Engineer: The target is the Restriction system protein Mrr-like N-terminal domain-containing protein from Bacteria candidate phyla.

Target sequence: MQKNSTKIANFSVNDLILFCIHSIVLNSEQCSFERLVKECFTLFPDTLKFSRYPIWPDSRKLDRPLRALRSEKLIIGDSKNYFILTKTGEEKALEVAKSLRQGKLL

Starting binder sequence: SARDDIAEAIDISFRTKSRLARQGPRRLTEANVDVLAVFGMMLRKRGRQLGDRALERKAEAFLRFLERVSQ

Here is the predicted structure of the unmutated complex.
Amino acid sequence: MQKNSTKIANFSVNDLILFCIHSIVLNSEQCSFERLVKECFTLFPDTLKFSRYPIWPDSRKLDRPLRALRSEKLIIGDSKNYFILTKTGEEKALEVAKSLRQGKLL
Amino acid sequence: SARDDIAEAIDISFRTKSRLARQGPRRLTEANVDVLAVFGMMLRKRGRQLGDRALERKAEAFLRFLERVSQ
């Protein structure tokens, strides 16, 4: 009896941001805070609640999620430098990617 | 502008991810395919939401390429 509709709303903001960090790192790019804002706005604009037809995302919405991801030891680094995934963070990001793909985010 | 910056980041990311996929099994694992597929699917969705057919077509081409190289 499972089902059924898996939507973006079923994923925490933290999970989506972790996916974005992984997407950037997979490019062999340095995941700076600015780069992460661009990726998150590009891939998940509705989830990050931009205040106007958004030419410019509200980057402050990343502050609490990034603290949480660091606290859970899924990432290390800081907004003044760059973020990298821990081993556990990479594993979790891959689980998120698998779930997003199976959820038909179409 | 911010719009131009985002468009450039998207283009660079498609090129980089396509290059990764082209490198084959050394770089393209089963797990990485999921990340690349989600990236393409999210940008396809974004192109559709914005009425941006160039973005939609670019994402569709990337997904077709990914399908070919991951088999």
């Amino acid at each position: 009896m499972q089902k059924n509709s898996t939507k973006i709303a079923n994923f925490s903001v933290n999970d989506l941001i972790l996916f974005c960090i992984h997407s950037i790192v997979l490019n062999s790019e340095q995941c700076s805070f600015e780069r992460l804002v661009k990726e998150c706005f590009t891939l998940f604009p509705d989830t990050l609640k931009f205040s106007r037809y958004p030419i410019w995302p509200d980057s402050r919405k990343l502050d609490r999620p990034l603290r949480a991801l660091r606290s859970e030891k899924l990432i290390i680094g800081d907004s003044k430098n760059y973020f990298i995934l821990t081993k556990t963070g990479e594993e979790k990001a891959l689980e998120v990617a698998k779930s997003l793909r199976q959820g038909k985010l179409l | 502008s911010a719009r131009d910056d985002i468009a450039e980041a998207i283009d660079i990311s498609f090129r980089t991810k396509s290059r990764l996929a082209r490198q084959g099994p050394r770089r393209l694992t089963e797990a990485n395919v999921d990340v690349l597929a989600v990236f393409g699917m999210m940008l396809r969705k974004r192109g559709r939401q914005l009425g941006d057919r160039a973005l939609e077509r670019k994402a569709e081409a990337f997904l077709r390429f990914l399908e070919r190289v991951s088999q």

Analyst: All structures and binding outcomes here are computed predictions, not laboratory measurements.

Engineer: Would D5F, I6T and F39L in the starting binder disrupt binding?

Analyst: Yes, predicted binding is badly disrupted. F5 meets target F41 and L39 adds target F19, but T6 drops its faint contacts, binder K17 loses its hydrogen bond to target N27, and binder L43 leaves target L43. The smaller residues at 6 and 39 may loosen the fit. The starting design remains the template for the next step.

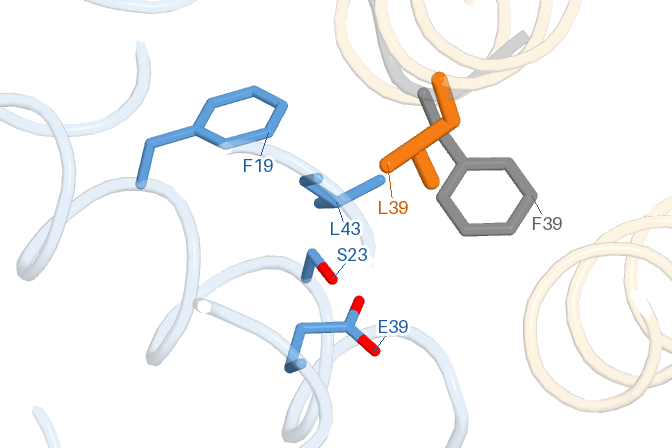
Binder F39L, with the old side chain gray, the new one orange, and target F19, S23, E39 and L43 blue. Throughout, dashed lines are the polar contacts of just the one model drawn; some don't hold up in repeat predictions, and the text doesn't count them.

Engineer: Classify D5Q, L20M and D34E together as affinity-enhancing, affinity-reducing or neutral.

Analyst: Affinity-reducing, by prediction. Q5 still only grazes target K38, and M20 settles against target L26. E34 keeps the salt bridge to target R101, but trades packing on target A97 and R101 for L94, so its extra length may fit less well.

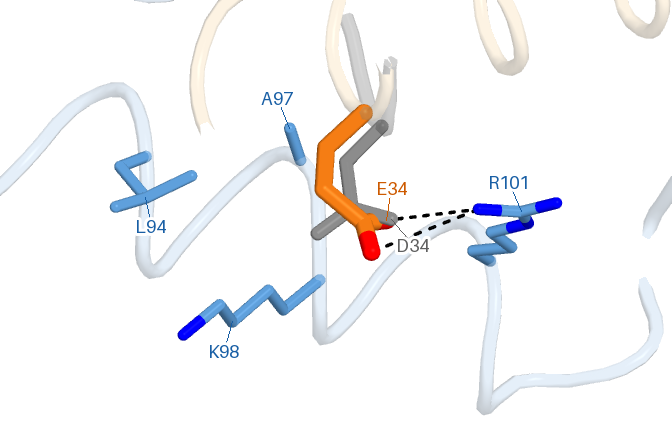
Binder D34E beside target L94, A97, K98 and R101.

Engineer: What do I12L and K45E do to binding?

Analyst: They strengthen predicted binding, and both enter the template. L12 brushes target E29, while E45 gives up the lysine's faint contacts with target I8 and L105. Binder M41 also leaves target R101. These contacts don't explain the gain.

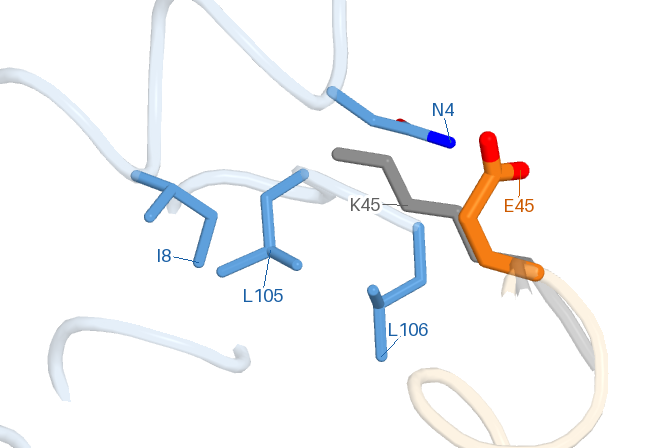
Binder K45E with target N4, I8, L105 and L106.

Engineer: Do L20I, D34V and L43F hurt binding?

Analyst: Yes, severely: no reliable bound arrangement is predicted. Valine cannot replace D34's salt bridge to target R101, and phenylalanine may crowd target L43, though neither explanation is tested alone.

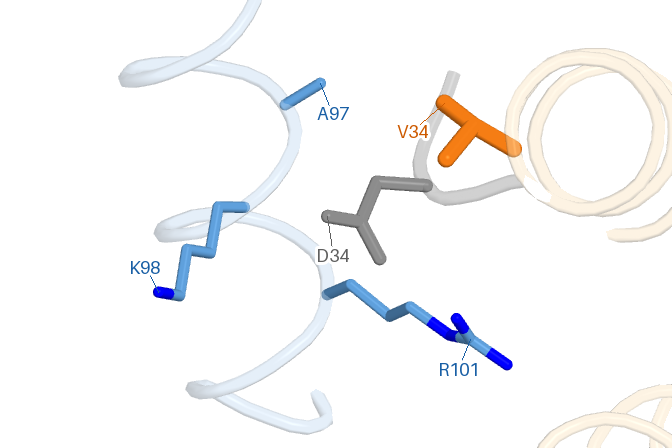
Binder D34V, laid onto the template's pose, with target A97, K98 and R101.

Engineer: How does binding shift, if at all, with L20V and V38I?

Analyst: It is predicted to shift far downward. V20 rests on target L26, but I38 loses target A97 while keeping F19, L100 and R101. Binder S13 loses its hydrogen bond to target N27, although binder K17 gains a salt bridge to target E39. The extra carbon at 38 may nudge the binder out of place.

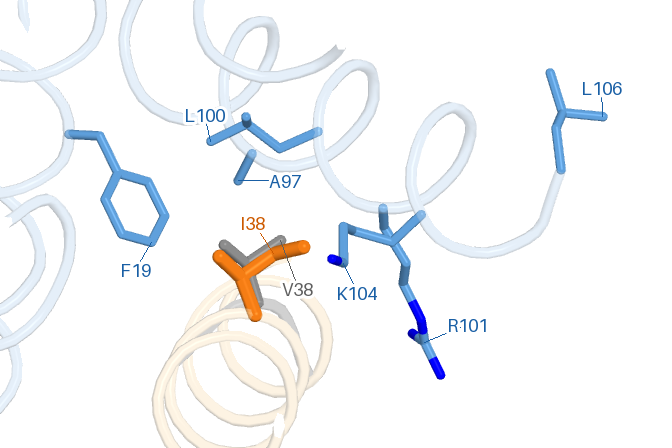
Binder V38I among target F19, A97, L100 and R101.

Engineer: Does the K17A, A37I and V38H variant lose affinity?

Analyst: Yes, much of the predicted affinity is lost, and the binder's placement is uncertain. Alanine cannot make K17's side-chain hydrogen bonds to target S23 and N27. I37 adds bulk by target R101, and H38 brings a polar ring to a largely hydrophobic patch. Any of these could contribute.

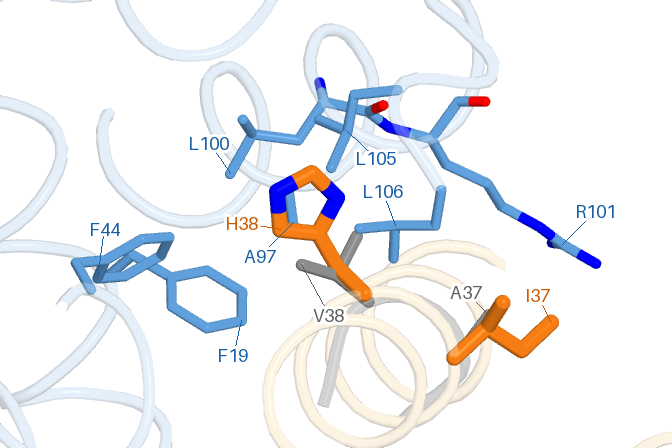
Binder V38H and A37I, laid onto the template's pose, near target F19, A97, L100 and R101.

Engineer: Would I10L and T16V disrupt binding?

Analyst: Yes, modelled binding weakens. L10 loses the isoleucine's contact with target T42. V16 still lies against target N27, but has no hydroxyl to offer that amide. Either may outweigh binder L36's new contact with target L26.

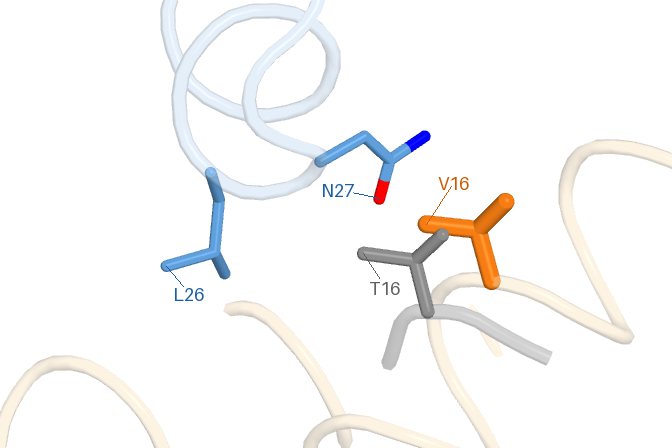
Binder T16V beside target L26 and N27.

Engineer: How would you classify S13T, V38L and L43F together?

Analyst: Strongly affinity-reducing in the prediction, with no dependable pose. In the template, S13 hydrogen-bonds to target N27 and R35, V38 nestles by target F19, and L43 meets target L43. Each mutation adds bulk, so crowding is plausible.

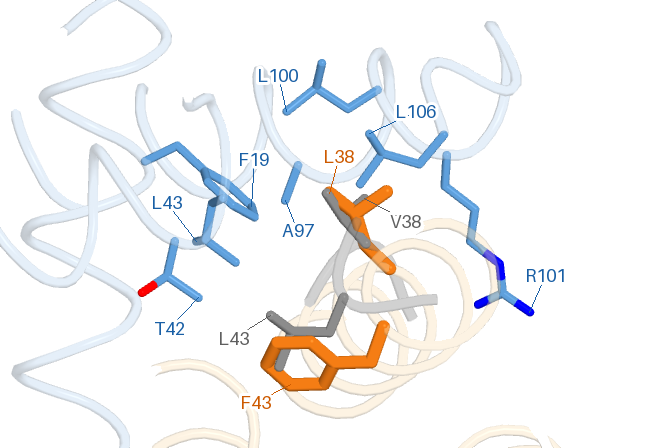
Binder V38L and L43F with target F19, T42, L43, A97, L100 and R101.

Engineer: What do R3E, A31D and D34N do to binding?

Analyst: They strengthen computed binding and join the template. Position 3 still has no steady contact, and D31 keeps the alanine's place on target L94. N34 replaces the salt bridge to target R101 with a hydrogen bond, suggesting that a neutral polar group suffices. Binder M41 now lies against target R101 and K104, and binder R46 bonds to target F41's backbone. No single mutation can be credited.

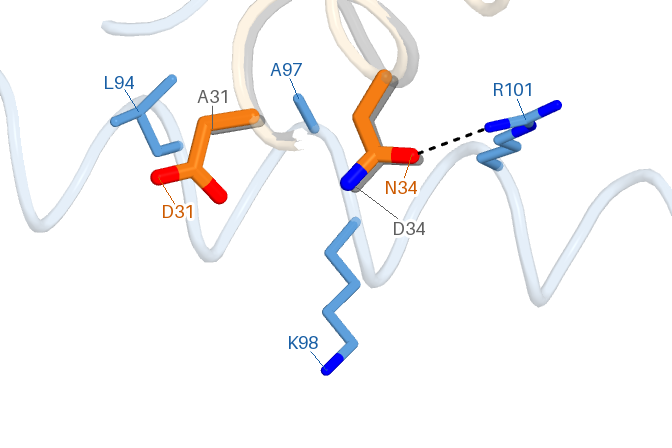
Binder D34N and A31D beside target L94, A97, K98 and R101.

Engineer: Do D5Y, L20F and E45M hurt binding?

Analyst: No, predicted binding is essentially unchanged, so the template stays. These positions had only glancing contacts. Now Y5 meets target K38, W56 and P57, F20 meets target L26 and N27, and M45 reaches target N4. However, binder S13 and K17 lose their hydrogen bonds to target N27, perhaps cancelling the added packing.

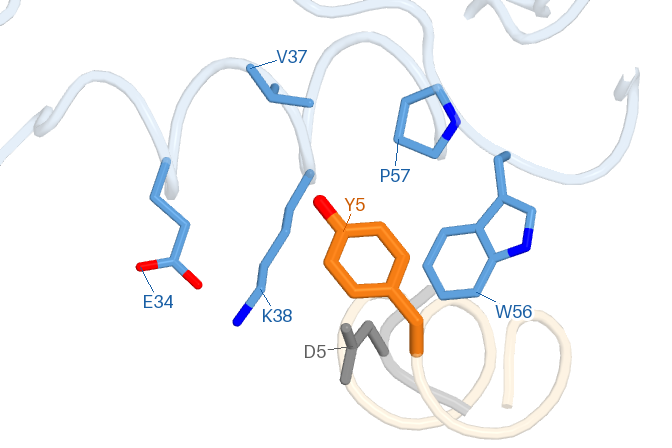
Binder D5Y, with the old binder laid onto the new pose, near target K38, W56 and P57.

Engineer: Can you tell me how binding shifts with S13A and M41R?

Analyst: Sharply downward in the prediction, which finds no convincing complex. A13 lacks the hydroxyl that bonded to target N27 and R35. R41 puts a positive charge where methionine lay against target R101 and K104, which probably repel it.

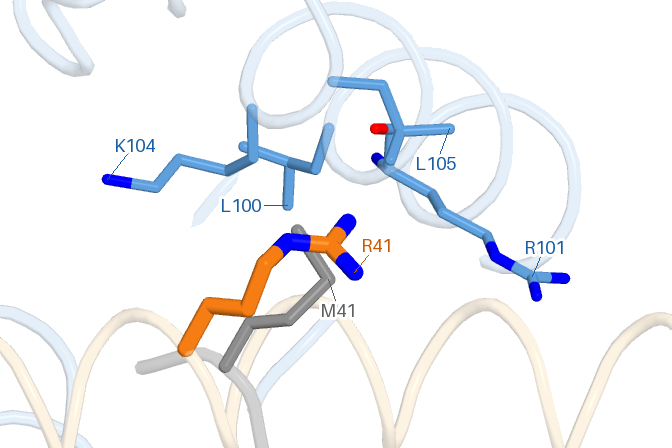
Binder M41R, laid onto the template's pose, with target L100, R101, K104 and L105.

Engineer: Does the M41R and G47A variant lose affinity?

Analyst: Yes, a large loss is predicted, again without a trustworthy pose. Binder G47 had no steady target contact. M41R is common to this step and the previous one, which supports repulsion from target R101 and K104 without proving it.

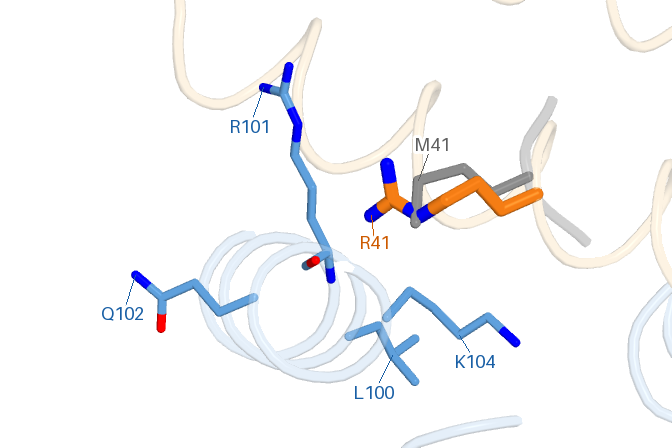
Binder M41R, laid onto the template's pose, with target L100, R101, Q102 and K104.

Engineer: Would I6F, L12E and V38I disrupt binding?

Analyst: Yes, heavy disruption is expected. F6 keeps target F41 and adds K38, while E12 no longer brushes target E29. I38 again loses target A97. Nearby, binder N34 leaves target K98 and binder M41 leaves target R101, suggesting little spare room around position 38.

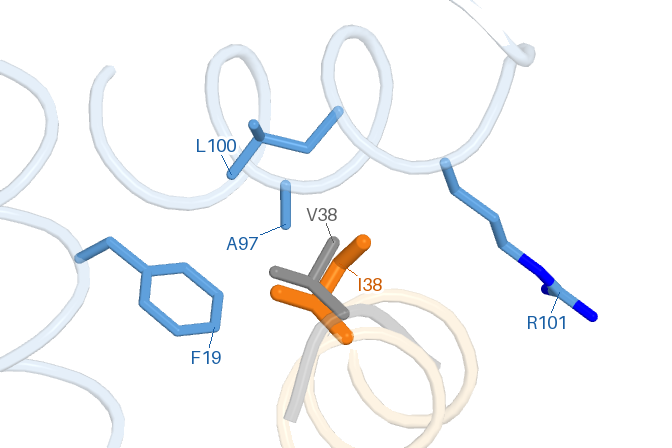
Binder V38I with target F19, A97, L100 and R101.

Engineer: Classify the effect of F39Y and M42F on affinity.

Analyst: Affinity-reducing, as modelled. Y39 keeps target L43 but gains no hydrogen bond. F42 keeps target I8 and L43 and exchanges F44 for F19, L100 and K104, while binder R46 loses its backbone bond to target F41. The ring at 42 may touch more yet fit worse than flexible methionine.

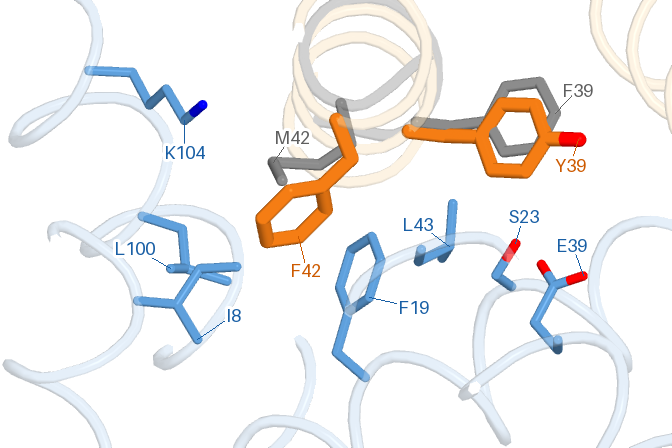
Binder M42F and F39Y among target I8, F19, L43, L100 and K104.

Engineer: What do F39R and V69I do to binding?

Analyst: They strengthen predicted binding, and the template takes both. Where F39 leaned on target L43, R39 forms a salt bridge with target E39 and a hydrogen bond with target S23, despite the like charge of target R35 nearby. Contacts on the binder's first helix shift: E8 pairs with target K38, while I6 and I10 leave target F41 and T42. I69 has no steady contact, so R39 is the likelier cause, though it isn't isolated.

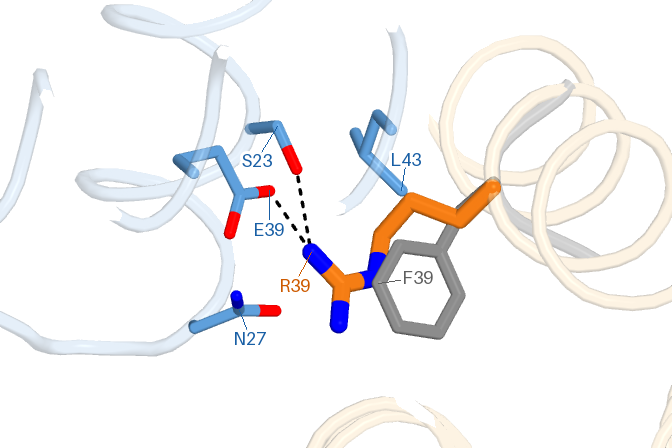
Binder F39R with target S23, N27, E39 and L43.

Engineer: Do D5F and A9G hurt binding?

Analyst: Yes, they greatly hurt predicted binding. F5 turns faint contacts into packing on target K38, F41 and P57, and position 9 still only skims the target. Binder L12 and T16 lose packing on target N27 and L26, respectively. Glycine may destabilize the helix; the ring is harder to blame, since the D5Y variant held steady.

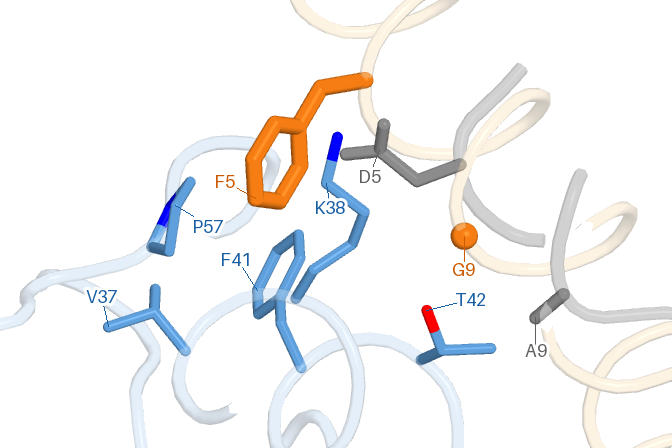
Binder D5F and A9G, with the old binder laid onto the new pose, near target K38, F41, T42 and P57.

Engineer: How does binding shift, if at all, with V35L and L36F?

Analyst: Computed binding falls steeply. L35 keeps target F19, H22, S23 and L26 and adds A97, and F36 stays on target L26. But binder L12 loses target N27, binder T16 loses packing on target L26, and binder R19 loses its bond to that residue's backbone. The added bulk may push the first helix away.

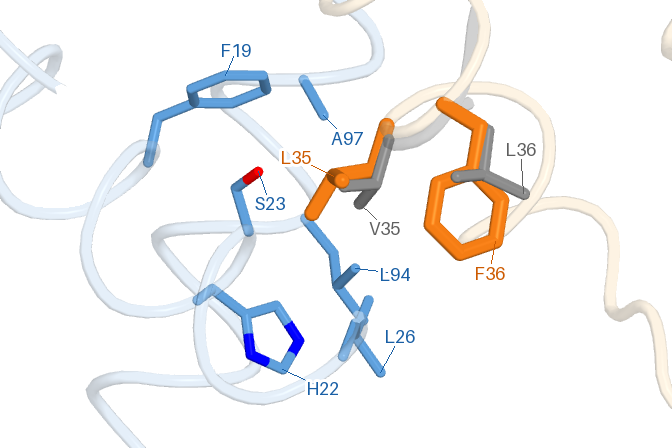
Binder V35L and L36F beside target F19, H22, S23, L26 and A97.

Engineer: Which design is best overall?

Analyst: The one carrying R3E, I12L, A31D, D34N, F39R, K45E and V69I. It is predicted to bind far better than the start, with a confidently modelled interface.

Final sequence: SAEDDIAEAIDLSFRTKSRLARQGPRRLTEDNVNVLAVRGMMLRERGRQLGDRALERKAEAFLRFLERISQ

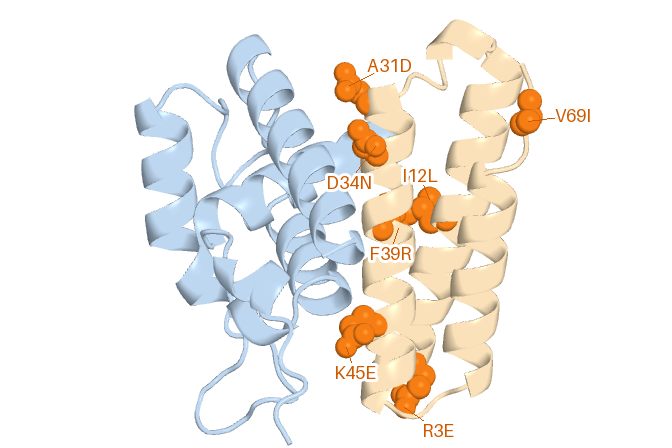
The final complex, with the target pale blue, the binder pale orange and side chains that differ from the start as orange spheres.

Engineer: What does this target want from a binder?

Analyst: The predictions favor compact hydrophobic residues on the binder's second helix: V35 against target F19, H22 and L26, and V38 against target F19, A97 and L100. Flexible methionines suit position 41, along target R101 and K104, and position 42, by target I8, L43 and F44. Leucines at 36 and 43 meet target L26 and L43.

Around that core, they favor matched polar groups: a short one such as N34 for target R101, positive R39 for target E39 and S23, and R46 for the backbone of target F41 and T42. On the binder's first helix, E8 pairs with target K38, while T16 and R19 hydrogen-bond along target L26 to S28.

They disfavor enlarging binder position 38, positive charge at 41 and, more tentatively, extra bulk at 35, 36, 42 or 43. Because the mutations came in groups, each preference is an inference, but added packing repeatedly brings no predicted benefit when it comes at the cost of hydrogen bonds around target L26 and N27 without new polar partners.